Client: What surface of the target does this minibinder cover?

Consultant: The target is a DUF4142 domain-containing protein from Aurantimonas sp. CSK15Z-1. The modelled binder lies across several of its helices and an adjoining loop, mainly using its own fifth helix. The structures, and every gain, loss or tie in binding, are computed rather than measured.

Client: The target sequence is: MFEIQSSKLALDKSQSSDVKKFAQHMVDDHSKAGDGLKQAVKQANDKVEVPAKLDNAHQKMLTRLQGLSGKKFDQAYWRMQRNGHDKTIALFQSYGDGGKDGPVRTFAQKTLPTLKQHREMISTMMHSS

The starting binder is: MSEREKELRELARRFLPIKHPEEVYAKIKANEDKDAYLLAFLKKLVRKNASPEEAEKAIALIEAHFEEAKAVYMDFLPAAMVVLMEEIFNN

Co-folded model of the target and the binder:
């Protein structure tokens, strides 16, 4: 939920039109991807309990963003978007390559180009300092 | 499900947490001797997460039945990736 939550925070706090335009794009695309993932998981009809644990790094990053303003907020937002997308791309790449055959693997493969496009946009914005 | 498989799944649930399944997958794939890497990795995880007494027993089980332990853990990796995808998008 970090990508959507941090982007909603950016829509509220940033005064940069570029940040706000990107943040709205992230809310829209990641909401659609979330719906697509939910459908793919339902179609797979697999119930597997796993020893997976979400670390609390996302909450710490959100708290840090909440304490920033102006250009410092924008710079931290871009850096966190870059790092978050790099991790998500690696996850989707790994599952597309070696995940369980089925609708979730197909979803990961179909979604990966969109995540890479977002990553390119982030790189462009960070180099336009 | 065999009694051995149930035992190994419980061991994994207690002592083999998966926080970054994509990194684990990439490291396994990059190694020339994937089985040796995985065995060493699982033993390190057990030692980190279990008491010395429990770790000794868990490691003995993993070593004695490595093919089954590998199958159990390699089943958990892609499942952990789906859980993380859901946490990223569907909180």
């Amino acid at each position: 939920m970090f990508e959507i939550q941090s982007s909603k925070l950016a829509l509220d706090k940033s005064q940069s039109s570029d940040v706000k335009k990107f943040a709205q794009h992230m809310v829209d695309d990641h909401s659609k991807a979330g719906d697509g993932l939910k459908q793919a998981v339902k179609q797979a009809n697999d119930k597997v309990e796993v020893p997976a644990k979400l670390d609390n790094a996302h909450q710490k990053m959100l708290t840090r963003l909440q304490g920033l303003s102006g250009k410092k907020f924008d710079q931290a937002y871009w850096r966190m978007q870059r790092n978050g997308h790099d991790k998500t791309i690696a996850l989707f790449q790994s599952y597309g390559d070696g995940g369980k055959d089925g609708p979730v693997r197909t979803f990961a493969q179909k979604t990966l180009p969109t995540l890479k496009q977002h990553r390119e946009m982030i790189s462009t914005m960070m180099h336009s300092s | 499900m065999s009694e051995r498989e149930k035992e190994l799944r419980e061991l994994a649930r207690r002592f083999l947490p998966i926080k970054h399944p994509e990194e684990v997958y990439a490291k396994i794939k990059a190694n020339e001797d994937k089985d040796a890497y995985l065995l060493a990795f699982l033993k390190k995880l057990v030692r980190k997460n279990a008491s010395p007494e429990e770790a000794e027993k868990a490691i003995a089980l993993i070593e004695a039945h490595f093919e089954e332990a590998k199958a159990v853990y390699m089943d958990f990796l892609p499942a952990a990736m789906v859980v993380l995808m859901e946490e990223i998008f569907n909180n």

Call the best design so far the reference, and build each candidate on it. Binder N90 rests against target K38. What consequence does N90I have for predicted binding?

Consultant: Predicted binding becomes stronger, so this is the new reference. I90 keeps target K38 and adds L37, although binder F89 loses target G34. Isoleucine probably suits the leucine and the lysine's hydrocarbon stem better than a polar amide does.

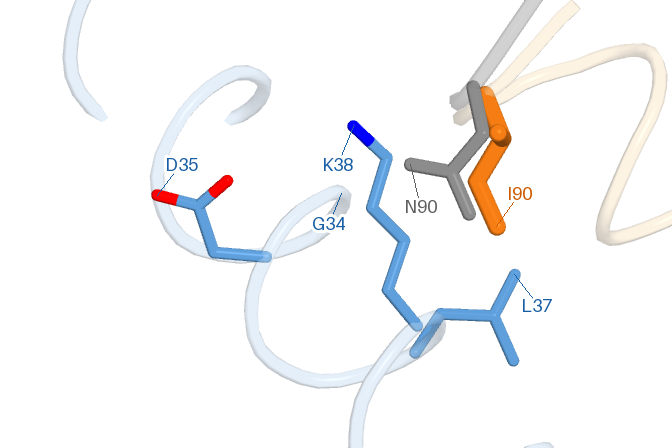
N90I near target L37 and K38, with the old side chain gray, the new one orange and target residues blue. Throughout, dashed lines are the polar contacts of just the one model drawn; the discussion ignores those that don't recur across predictions.

Client: Binder I18 touches target P51, and I90 touches target L37 and K38. True or false: the I18S, I90Y candidate is predicted to bind less tightly than the reference.

Consultant: True, far less tightly, with no reliable predicted pose. Serine may give up nonpolar contact, or tyrosine may be too bulky; the pair cannot separate these.

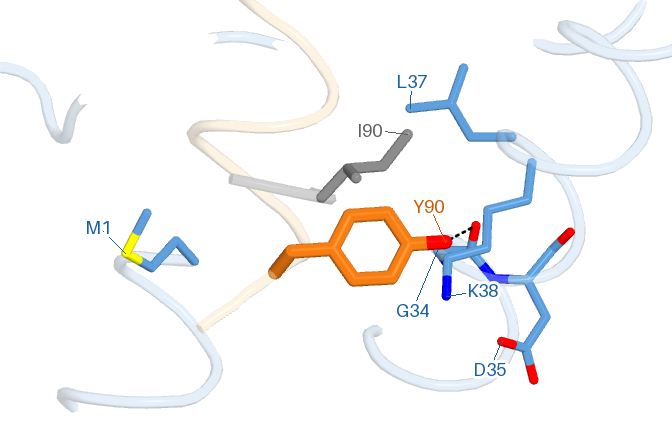
I90Y near target G34, L37 and K38.

Client: Binder F89 sits among target H30, A33, L37, T88 and F92. Is the target expected to be bound less tightly after F89K?

Consultant: Yes, much less tightly, and the model cannot place the binder confidently. This largely nonpolar pocket probably cannot accommodate a charge.

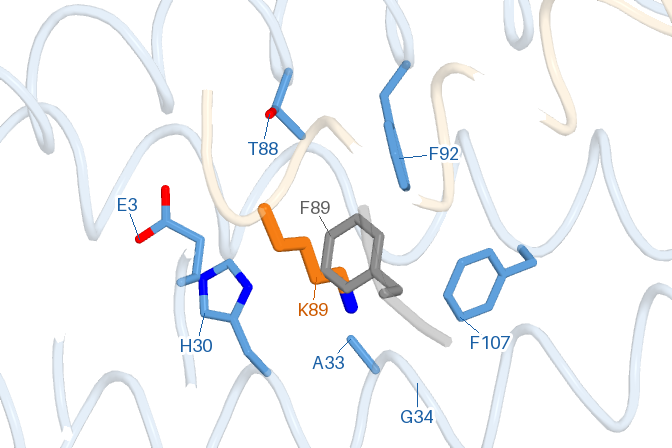
F89K, overlaid on the reference pose, with target H30, A33 and F92.

Client: Binder M85 contacts target L37, L91, F92 and Y95. Does M85L weaken or strengthen predicted binding?

Consultant: It weakens predicted binding sharply, leaving no dependable pose. Leucine is also hydrophobic, so shape seems to matter: methionine's flexible, unbranched chain may fit where a branched one cannot.

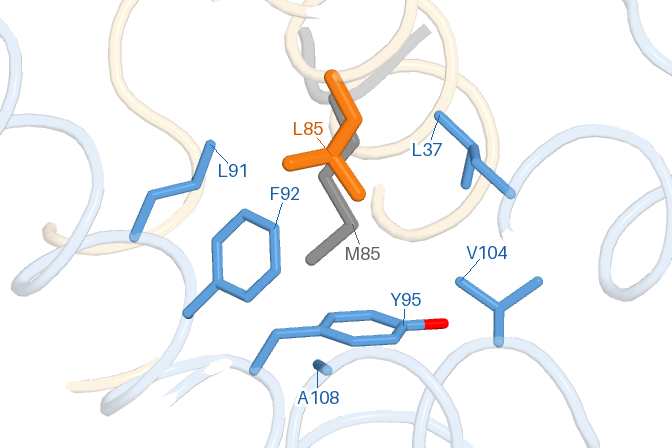
M85L among target L37, L91, F92 and Y95.

Client: Binder K19 grazes target K53 and D55, and A80 grazes target V50. Tell me whether K19Y with A80I improves predicted affinity.

Consultant: No, predicted affinity drops steeply, and the placement becomes uncertain. Such faint original contacts don't explain the loss.

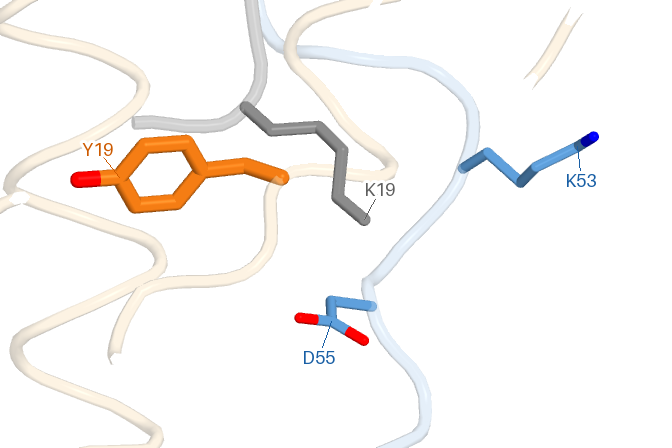
K19Y beside target K53 and D55.

Client: Binder R13 brushes target E49 and P51, while E22 lies on target A90 and L91. What do R13E and E22F do to modelled binding?

Consultant: Modelled binding becomes far weaker, without a trustworthy pose. E13 might repel target E49, and F22 removes a negative charge near target K87, but neither mutation is isolated.

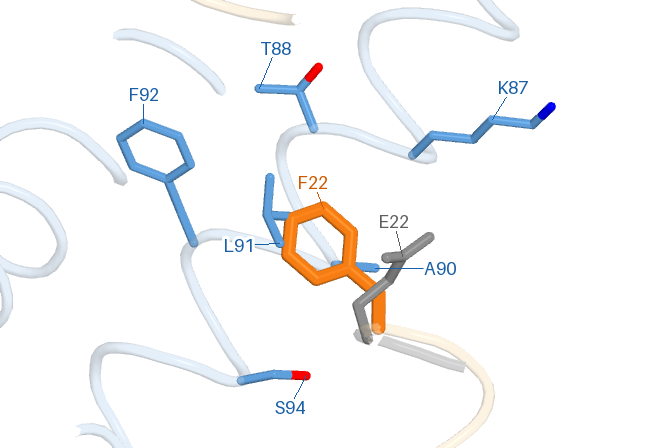
E22F, overlaid on the reference pose, with target K87, A90 and L91.

Client: Binder P17 has no consistent target contact, and I18 touches target P51. True or false: P17F with I18T lowers predicted affinity.

Consultant: True, by a large margin. Neither new residue holds a contact with the target. Losing the isoleucine's packing could be responsible, as could loosening the loop by removing proline.

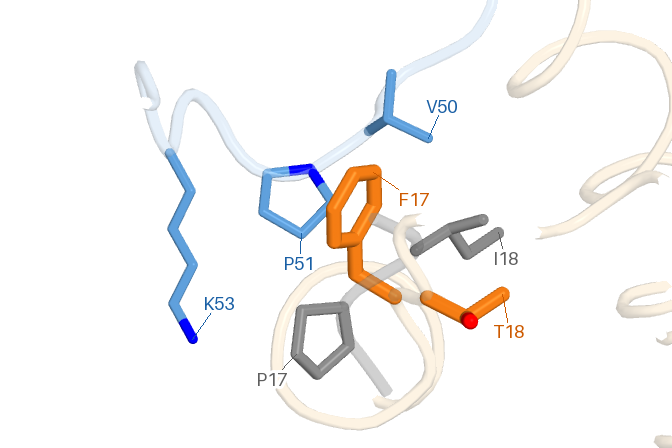
P17F and I18T near target V50, P51 and K53.

Client: Return to binder R13, at the fringe of target E49 and P51. Is binding expected to be looser after R13P?

Consultant: Yes, it is predicted to be looser. P13 packs against target P51, binder Y25 hydrogen-bonds to target G98's backbone, and binder I88 meets target T88. However, binder E22 loses target A90, and binder M81 loses target S94. Proline may distort the first helix, and it removes a positive charge near target E49.

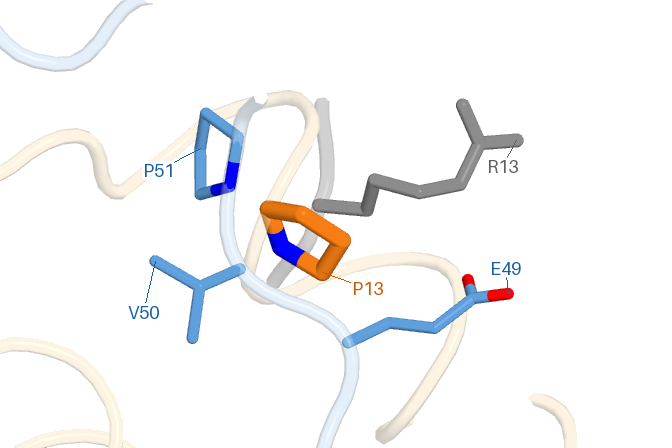
R13P beside target E49 and P51, with the old binder overlaid on the new pose.

Client: Binder M85 fills the site at target L37, L91, F92 and Y95, and I90 covers target L37 and K38. Do M85I and I90L weaken or strengthen computed binding?

Consultant: They weaken computed binding greatly, and no convincing pose emerges. Another branched residue at 85 is the likely culprit, given M85L, though I90L may contribute.

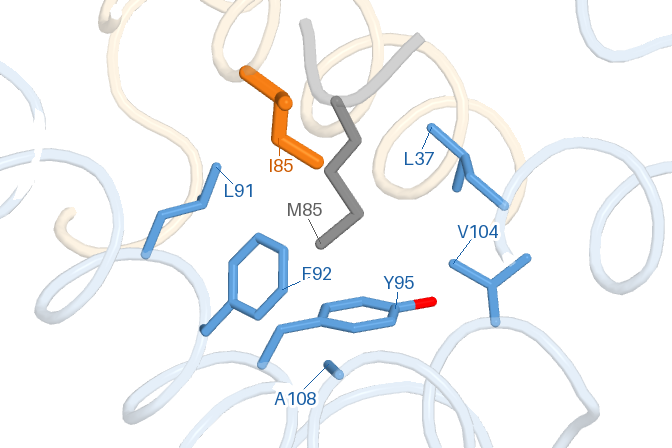
M85I among target L37, L91, F92 and Y95.

Client: Binder H20 makes no lasting target contact, and L84 touches target L91. Does H20E with L84E improve predicted affinity?

Consultant: Yes, predicted affinity improves, and both mutations enter the reference. E84 keeps target L91 and forms a salt bridge with target K87, which E20 just reaches. Binder E22 also gains a salt bridge to that lysine and a backbone hydrogen bond with target S94. Negative charge around the lysine plausibly helps, though the mutations share the credit.

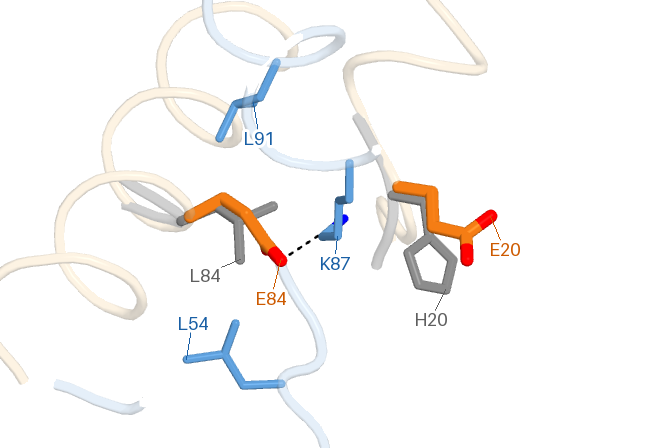
H20E and L84E near target K87 and L91.

Client: Binder E20 now skims target K87, and P78 rests on target Y95. What follows for predicted binding from E20D and P78R?

Consultant: Predicted binding becomes stronger, and the reference takes both. D20 forms a salt bridge with target K87. R78 hydrogen-bonds to target G98's backbone and lies along G99 and K100, while binder N91 gains a backbone hydrogen bond with target M1. The shorter acid may aim its charge better, and arginine has the length to reach the loop; either could drive the gain.

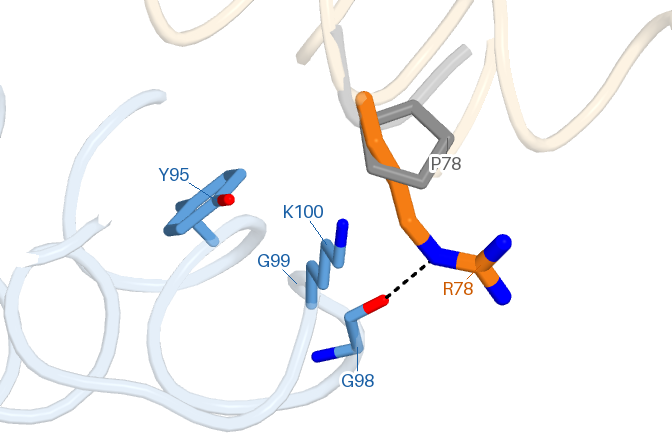
P78R near target Y95, G98, G99 and K100.

Client: Binder Y25 covers target S94, D97 and G98, and hydrogen-bonds to D97. True or false: the Y25T candidate is expected to bind less tightly.

Consultant: True, far less tightly in the prediction. T25 only grazes target A90 and S94, and the binder shifts, with its R78 trading the hydrogen bond to target G98 for contact with Y95. Threonine is probably too small to replace the ring.

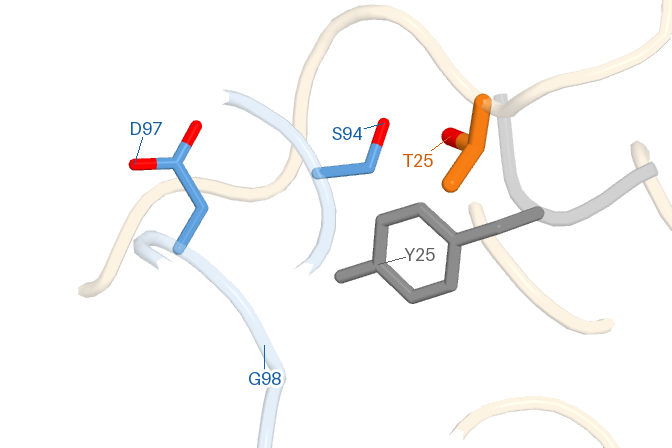
Y25T beside target S94, D97 and G98.

Client: Binder M85 contacts target L37, L91, F92 and Y95, and F89 contacts target H30, A33, T88 and F92. Will modelled binding be looser after M85Y and F89H?

Consultant: Yes, far looser, with no credible modelled pose. Tyrosine may crowd one site and histidine may be too polar for the other, but their effects are entangled.

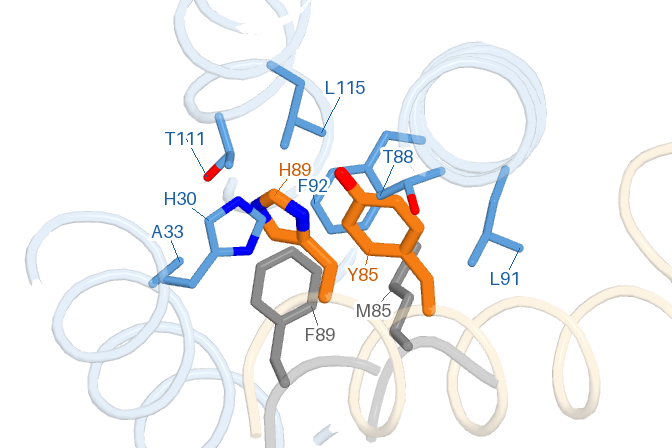
M85Y and F89H, overlaid on the reference pose, with target H30, L91 and F92.

Client: Take binder F89 in that same pocket, and N91, whose backbone bonds to target M1. Do F89L and N91D weaken or strengthen predicted binding?

Consultant: Neither; predicted binding is about steady, so the reference stays. L89 keeps target H30, A33 and F92, and trades T88 for L37 and F107. D91 only brushes target M1, and binder I90 gains target G34. The pocket seems to accept a nonpolar side chain without a ring.

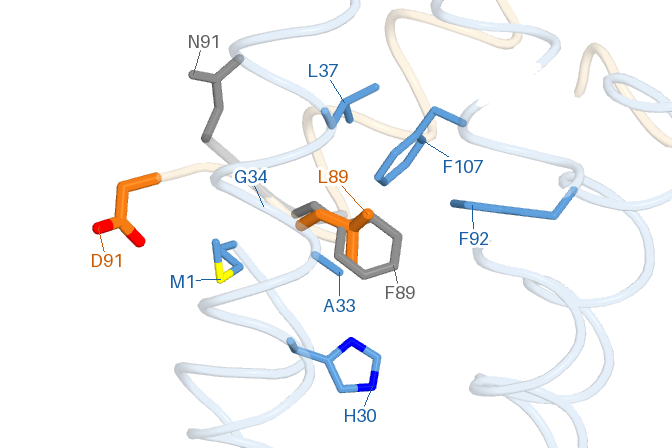
F89L and N91D near target M1, H30, F92 and F107.

Client: Binder E84 lies against target L91, and F89 against target H30, A33, T88 and F92. Tell me whether E84D with F89L improves computed affinity.

Consultant: No, computed affinity is roughly level. D84 keeps target L91 and forms a salt bridge with K53, L89 sits as before, and binder M85 loses target L37. This again suggests leucine is tolerated at 89.

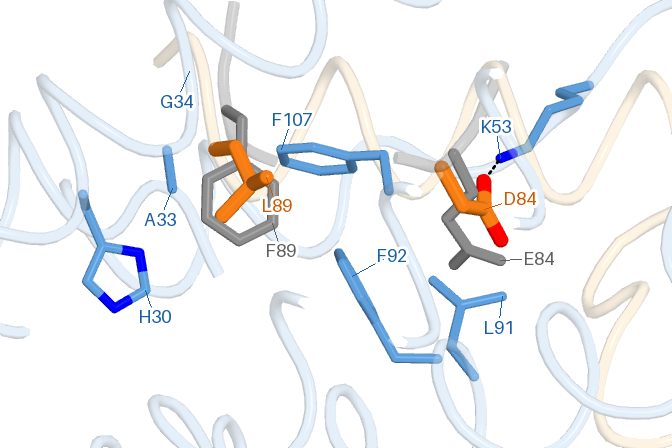
E84D and F89L near target K53, L91 and F92.

Client: Binder F76 rests on target E49 and P51, and A80 skims target V50. What consequence do F76L and A80L have for predicted binding?

Consultant: Essentially none is predicted. L76 makes only faint contact, while L80 reaches target K53. Binder A79 picks up target V48, and binder N91 loses its bond to target M1. Gains and losses may cancel.

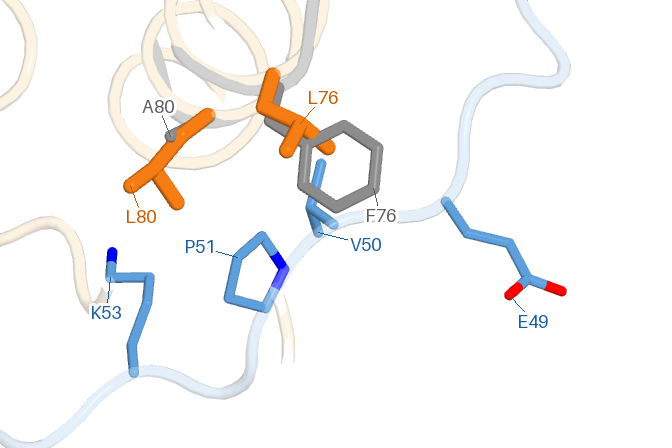
F76L and A80L near target E49, P51 and K53.

Client: Binder A79 brushes target V48, E49 and V50, and E84 touches target L91. True or false: A79G with E84R lowers predicted affinity.

Consultant: False; predicted affinity is roughly equal. G79 stays peripheral, while R84 keeps target L91 and hydrogen-bonds to D55's backbone. An acid therefore seems dispensable at 84 in this reference.

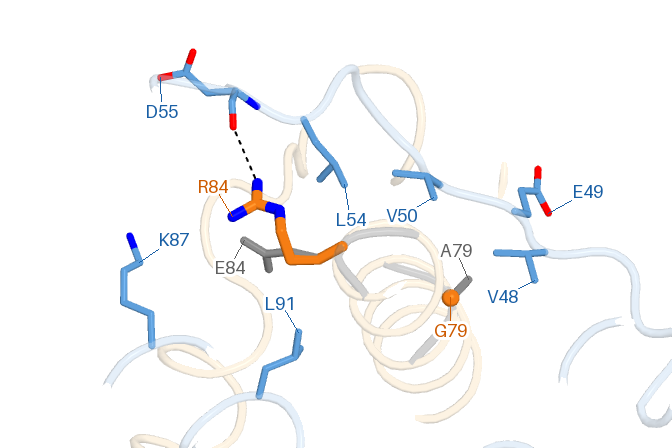
A79G and E84R near target V48, D55 and L91.

Client: Binder Y25 lies over target S94, D97 and G98, while E32 has no stable target contact. Is the target expected to be bound less tightly after Y25R and E32P?

Consultant: Yes, predicted binding falls. R25 hydrogen-bonds to target S94, including its backbone, but leaves D97 and G98, and P32 stays clear of the target. Binder A79 and I90 gain target V48 and G34 respectively, while binder N91 loses its bond to target M1. Losing the ring probably hurts, though the proline could too.

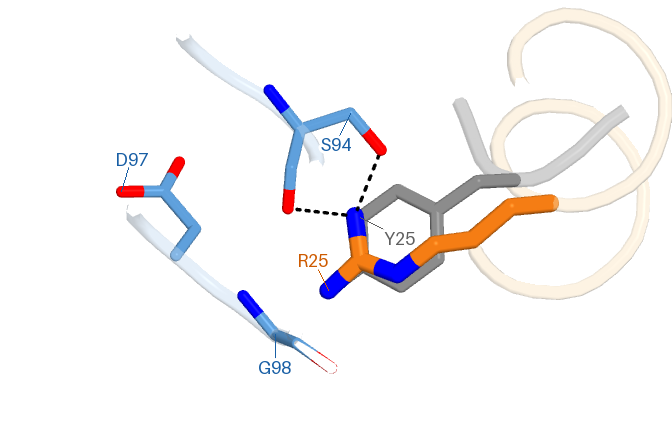
Y25R beside target S94, D97 and G98.

Client: Binder Y25 has those same contacts, including its hydrogen bond to target D97, and V83 touches target L54. Do Y25F and V83A weaken or strengthen modelled binding?

Consultant: Neither; modelled binding holds about steady. F25 still covers target S94 and G98 without the hydrogen bond. A83 only grazes target K53, and binder A79 gains target V48. The ring at 25 appears to matter more than its hydroxyl.

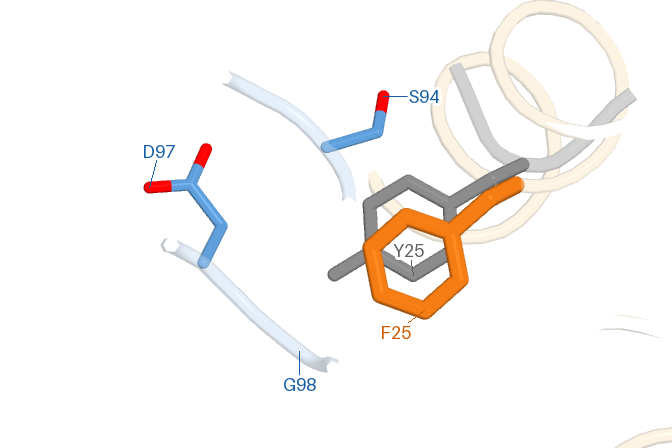
Y25F beside target S94, D97 and G98.

Client: Which design is best overall?

Consultant: The reference carrying H20D, P78R, L84E and N90I. It is predicted to bind far better than the start, with a confidently modelled interface.

Its sequence is: MSEREKELRELARRFLPIKDPEEVYAKIKANEDKDAYLLAFLKKLVRKNASPEEAEKAIALIEAHFEEAKAVYMDFLRAAMVVEMEEIFIN

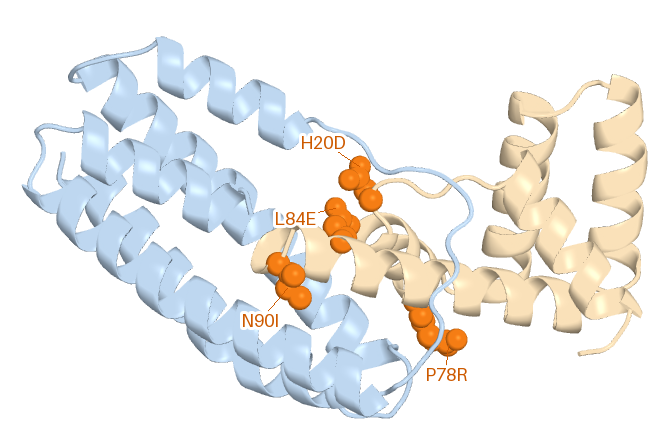
The final complex, with the target pale blue, the binder pale orange and side chains that differ from the start as orange spheres.

Client: What does this target want from a binder?

Consultant: The predictions favor a nonpolar center: methionine at binder 85 against target L37, L91, F92 and Y95, phenylalanine or leucine at 89 by target H30 and F92, and isoleucine at 90 on target L37 and K38. They also favor an aromatic ring at binder 25 over target S94 and G98.

Around that center, they favor acids at binder 20 and 22 facing target K87, and arginine at 78 reaching target G98, though that evidence comes from paired mutations. Binder 76, 79, 83 and 84 look more forgiving. The predictions argue against branching at 85, lysine at 89, threonine at 25 and proline at 13, and more tentatively against small polar residues at 18.